# A minibinder for a Roseivivax HPt domain-containing protein

The target is an HPt domain-containing protein from Roseivivax.

Target sequence: MIDTKRISELRAELGSECFAEVAALFMADLESALGTIDPARADAVAQFHLVKGLALNLGFRDFAQLCSRIEAKDASAEDINALNRLYSTSKDALVPYLRSGDEGA

Starting binder: SEERERRKLEEDIEDMQKFLEQLLKRLQQLLDLYKRFVKRNGGKISEKVRETFFELFQTNMDFYQEILELLEEAEEKLRKAQ

Every structure and every effect on binding described here is a computational prediction rather than a measurement.

## The helix faces and their ends

The F53Y/L56I/I67K variant is predicted to bind less strongly than the starting design. The original side chains are all hydrophobic, with binder Phe53 against target Leu14, Leu56 against target Phe26, and Ile67 against target Ala46. The variant cannot be placed reliably on the target. Added polarity or altered shape may disturb these contacts, but no single swap can be blamed.

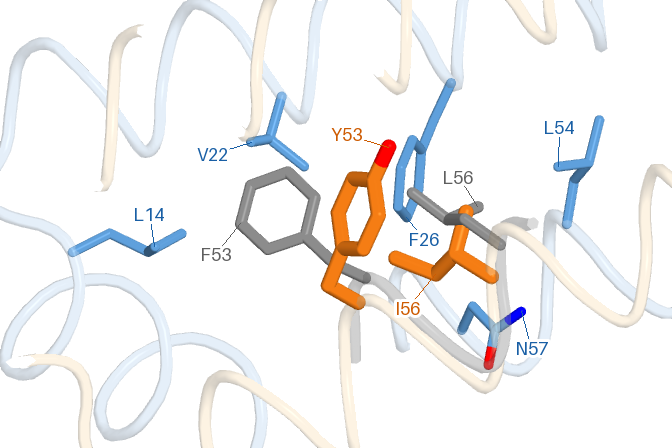
L56I and F53Y, laid onto the earlier design's pose near target Leu14, Val22 and Phe26, with old side chains gray, new ones orange and target residues blue. Throughout, dashed lines are the polar contacts of just the one model drawn; some don't hold up in repeat predictions, and the text doesn't count them.

The computed effect of D12N/K48H is to reduce binding relative to the starting design. Binder Asp12, on the first helix, originally lies against target Ala42, and Lys48, on the second, against target Glu13. Each swap largely removes a charge, but the variant's position is too uncertain for contacts to explain the loss.

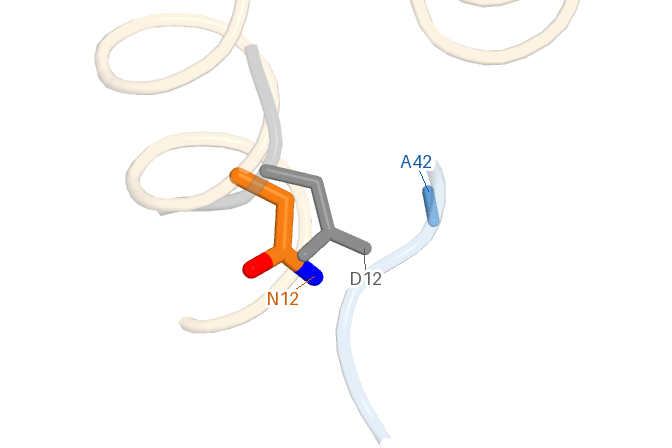
D12N, laid onto the earlier design's pose beside target Ala42.

## The middle of the second helix

Under V49A/T59V, predicted affinity rises above that of the starting design. Shortening binder Val49 leaves it only grazing target Glu13. Where Thr59 scarcely reaches target Asn57, Val59 settles against target Gly53. Valine has threonine's shape without the hydroxyl, which plausibly suits the shallow surface over a glycine, although neither swap is tested alone. Nearby, binder Phe53 gains target Cys18 and Leu56 gains target Val22. Both swaps are carried forward.

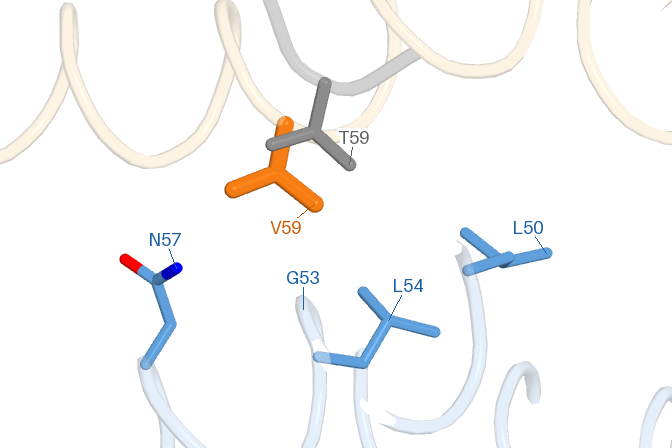
T59V with target Leu50, Gly53, Leu54 and Asn57.

With R40N/F53M/F63L, the binder likely ranks below the best design so far. Binder Arg40 gives up its salt bridges to target Glu17 and Glu21. Met53 keeps target Leu14 but loses Cys18, while Leu63 keeps target Leu50 and trades Ala46 for Gly53. A charge and two aromatic rings disappear together, so their costs cannot be separated.

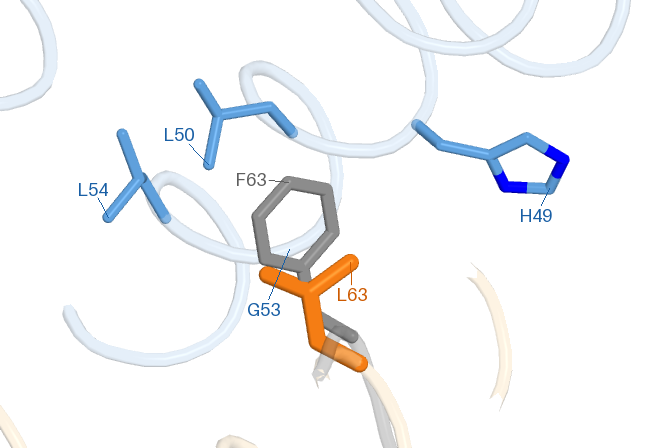
F63L near target His49, Leu50, Gly53 and Leu54, with the old binder laid onto the new pose.

Next comes N60Y, which greatly enhances predicted binding. Binder Asn60 only brushes target Phe26 and Asp29, whereas Tyr60 lies against both, reaches target Leu25 and Leu54, and hydrogen bonds to Asp29. Tyrosine appears well matched to this mixed site, offering a ring to the hydrophobic residues and a hydroxyl to the acid. The gain comes despite lost contacts between the binder's first helix and target Arg41, Ala42 and Asp43. Tyr60 is retained.

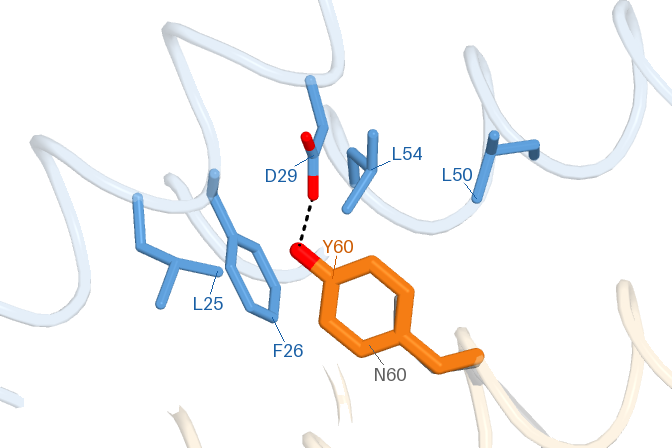
N60Y with target Leu25, Phe26, Asp29, Leu50 and Leu54.

## Along the target's acidic residues

By the model's reckoning, the L33I variant is about as good a binder as the best design so far. At this first-helix position, isoleucine meets target Glu21 and Val22 just as leucine does, suggesting that the site is indifferent to where the side chain branches. Leu33 stays.

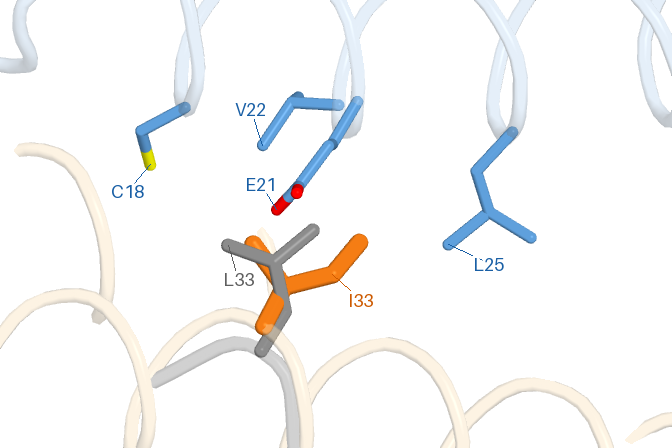
L33I with target Cys18, Glu21, Val22 and Leu25.

The I67D variant seems, in the prediction, to bind less strongly than the best design so far. Binder Ile67 makes only glancing contact with target Asp43 and Ala46, whereas Asp67 presses its negative charge close to that of Asp43. Repulsion is a plausible cause. Lysine here also belonged to a weaker variant, so simply reversing the charge has no support.

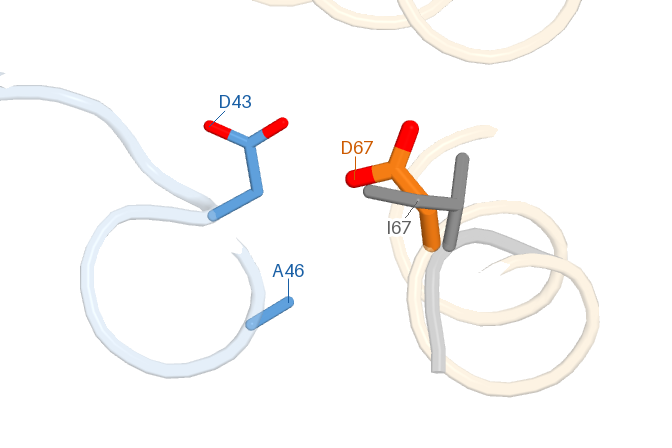
I67D beside target Asp43 and Ala46.

What R36Y/Y60D does to modelled binding is reduce it sharply. Binder Tyr36 loses the arginine's salt bridge to target Glu21 and finds no lasting replacement. Asp60 gives up the tyrosine's hydrophobic contacts and hydrogen bond, and brings a like charge near target Asp29. The earlier gain from N60Y suggests that position 60 accounts for much of the loss, though Tyr36 may contribute.

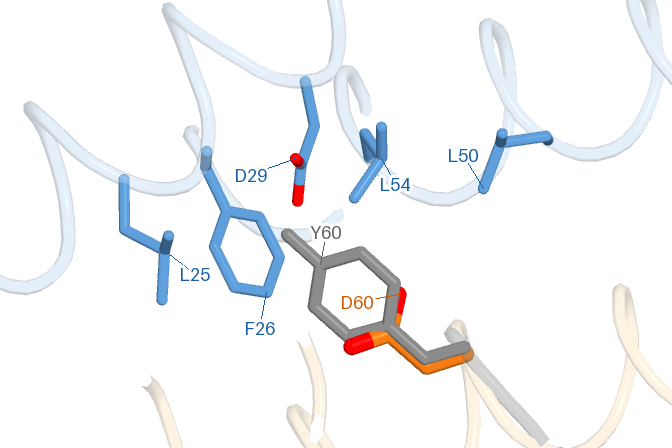
Y60D with target Leu25, Phe26, Asp29, Leu50 and Leu54.

Under Q29V/R40G, computed affinity hardly moves. Binder Val29 rests against target Leu25, as the glutamine does, while Gly40 forfeits the salt bridge to target Glu17. Unless the swaps offset one another, that bridge adds little, which would point to the lost rings as the likelier problem in R40N/F53M/F63L. Neither swap is kept.

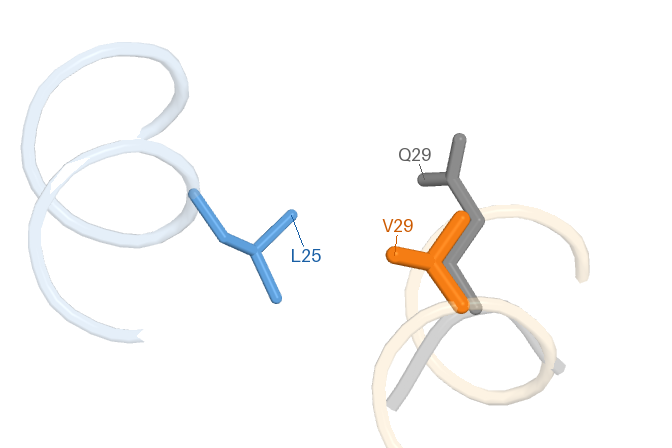
Q29V beside target Leu25.

With F19Y, the binder is expected to rank alongside the best design so far. Binder Phe19 touches target Thr36 and Asp43. Tyr19 keeps Asp43, loses Thr36, and forms hydrogen bonds to target Arg41 and Asp43. These may merely replace bonds that the same groups make with water, and Phe19 remains.

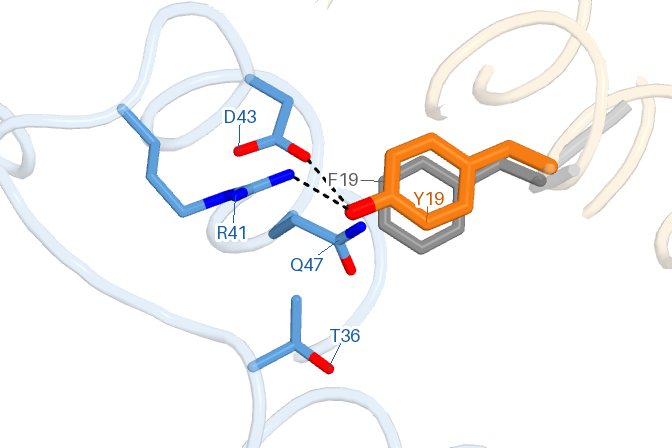
F19Y with target Thr36, Arg41, Asp43 and Gln47.

When L33I/K48A is examined, predicted binding is essentially unaffected. Binder Ile33 again meets target Glu21 and Val22, and Ala48 still touches target Glu13. Lys48 has no salt bridge with that glutamate in the model, which may be why its charge is dispensable. The pair is not adopted.

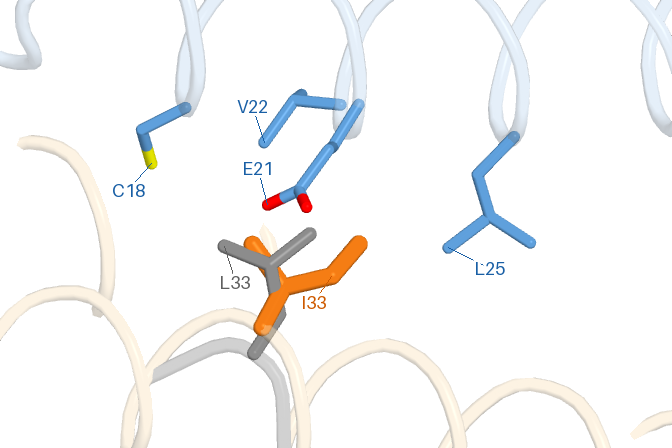
L33I with target Cys18, Glu21, Val22 and Leu25.

## The hydrophobic face and the charged rim

The model judges the M16F/L56F/L70V variant a stronger binder than the best design so far. Binder Met16 has no consistent partner, whereas Phe16 lies against target Asp43. Phe56 keeps the leucine's contacts with target Val22, Phe26 and Asn57 and extends to Leu14. Val70 touches target Ala42, where the leucine meets Asp43, and binder Asp12 gains a salt bridge to target Arg41. Fuller coverage of the hydrophobic patch by Phe56 is an attractive explanation, but the credit belongs to the group, and all three swaps are carried forward.

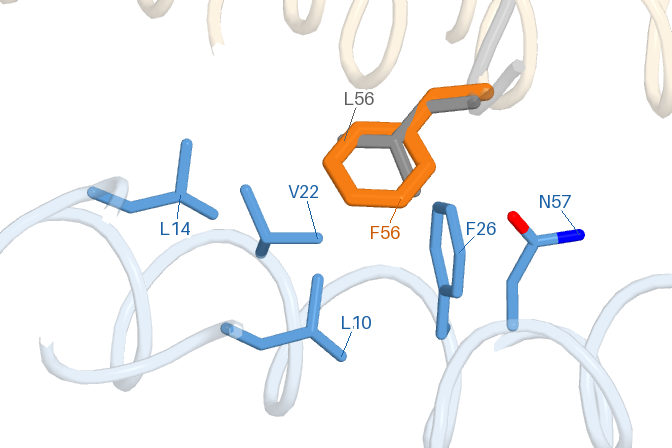
L56F with target Leu10, Leu14, Val22, Phe26 and Asn57.

The K48A variant appears to bind about as strongly as this new best design in the prediction. Alanine preserves the contact with target Glu13, so the long, charged end of binder Lys48 seems to contribute little. The lysine is left in place.

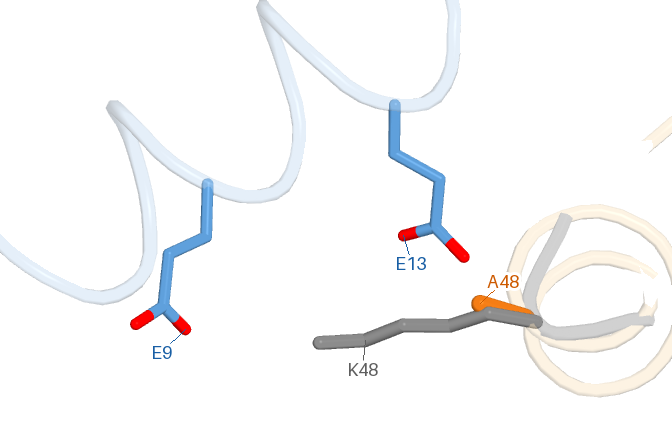
K48A near target Glu9 and Glu13.

The D12E/K48A variant does essentially nothing to computed binding. Binder Glu12 loses the aspartate's salt bridge to target Arg41 and only skims Arg41 and Ala42, while Ala48 stays against target Glu13. Binder Phe16 picks up target Ala42, perhaps compensating. Neither swap is retained.

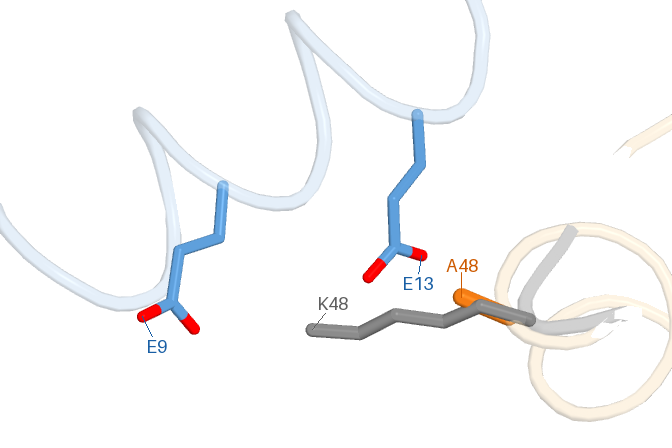
K48A, from the D12E/K48A variant, near target Glu9 and Glu13.

Under D12E alone, predicted affinity again holds steady. The bridge to target Arg41 is lost and binder Phe16 gains target Ala42, as before. The longer acid evidently fits the ion pair less well, yet that pair does not appear essential. Asp12 stays.

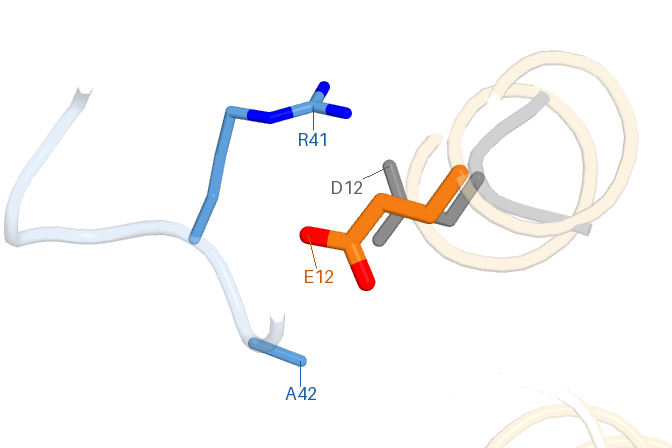
D12E beside target Arg41 and Ala42.

With R40K/K48A, the binder likely ranks level with the best design so far. Binder Lys40 preserves the salt bridge to target Glu17, though not the arginine's close packing there, and Ala48 still meets target Glu13. Either positive side chain seems acceptable at position 40, and the design is left unchanged.

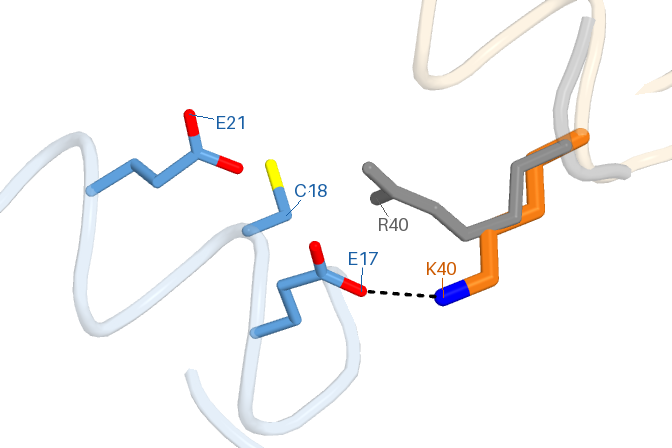
R40K with target Glu17, Cys18 and Glu21.

Turning to M61E, modelled binding is unaffected. Although binder position 61 adjoins Tyr60, neither methionine nor glutamate makes a persistent contact with the target, which probably explains why the new charge is tolerated. Met61 is kept.

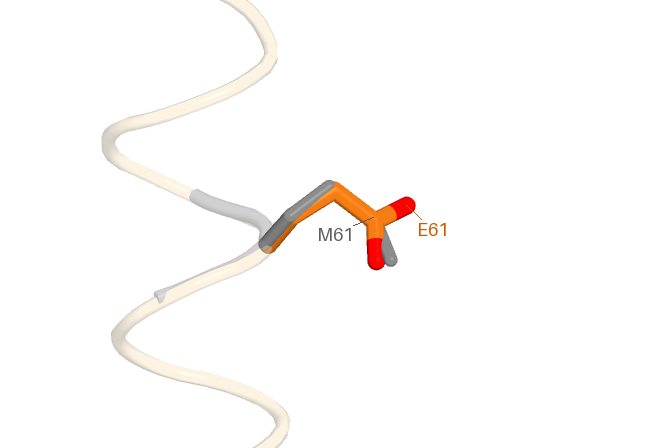
M61E, with no target residue close enough to be drawn.

By the model's reckoning, the K48V/F63L variant is a weaker binder than the best design so far. Binder Val48 maintains contact with target Glu13. Leu63 keeps target Ala46 and Leu50 but exchanges Gln47 for His49. Binder Glu66 also loses its packing against target Ala46 and His49, and Asp12 its bridge to target Arg41. Since position 48 tolerates alanine, and both variants containing F63L fare worse, the lost ring is the likelier cause, though it is never isolated.

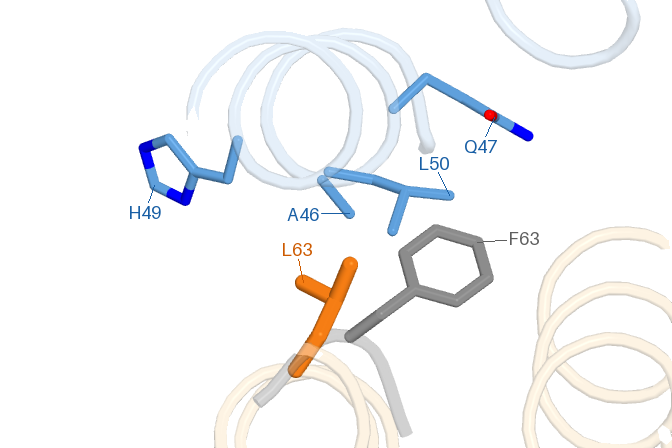
F63L with target Ala46, Gln47, His49 and Leu50.

## The interface as a whole

The best design overall carries M16F/V49A/L56F/T59V/N60Y/L70V. It is predicted to bind far better than the starting design, and its interface is modelled with confidence.

Final binder: SEERERRKLEEDIEDFQKFLEQLLKRLQQLLDLYKRFVKRNGGKISEKARETFFEFFQVYMDFYQEILEVLEEAEEKLRKAQ

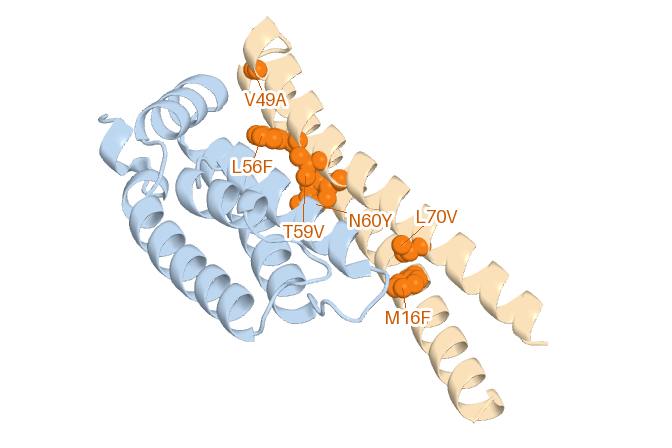
The final complex, with the target pale blue, the binder pale orange, and side chains that differ from the start as orange spheres.

The predictions favor a row of hydrophobic, largely aromatic side chains along the binder's second helix. The clearest preference is for tyrosine at position 60, covering target Phe26, Leu50 and Leu54 while hydrogen bonding to Asp29. On evidence from combined swaps, they also favor phenylalanine at 53 and 56 over the patch formed by target Leu14, Cys18, Val22 and Phe26, valine at 59 over target Gly53, and phenylalanine at 63 against target Ala46 and Leu50. Phe16 and Val70 extend the binder's coverage to target Asp43 and Ala42.

The first helix supplies further hydrophobic contact through Phe37 and either leucine or isoleucine at 33, while binder Arg26 and Arg36 pair with target Asp29 and Glu21. Binder positions 12, 19, 29, 40, 48 and 61 each accept some substitution with little predicted effect, so an extra polar contact at the rim need not help. The predictions argue against an acid at binder position 60 or 67, beside target Asp29 or Asp43, and, more tentatively, against replacing the central aromatic rings with smaller side chains.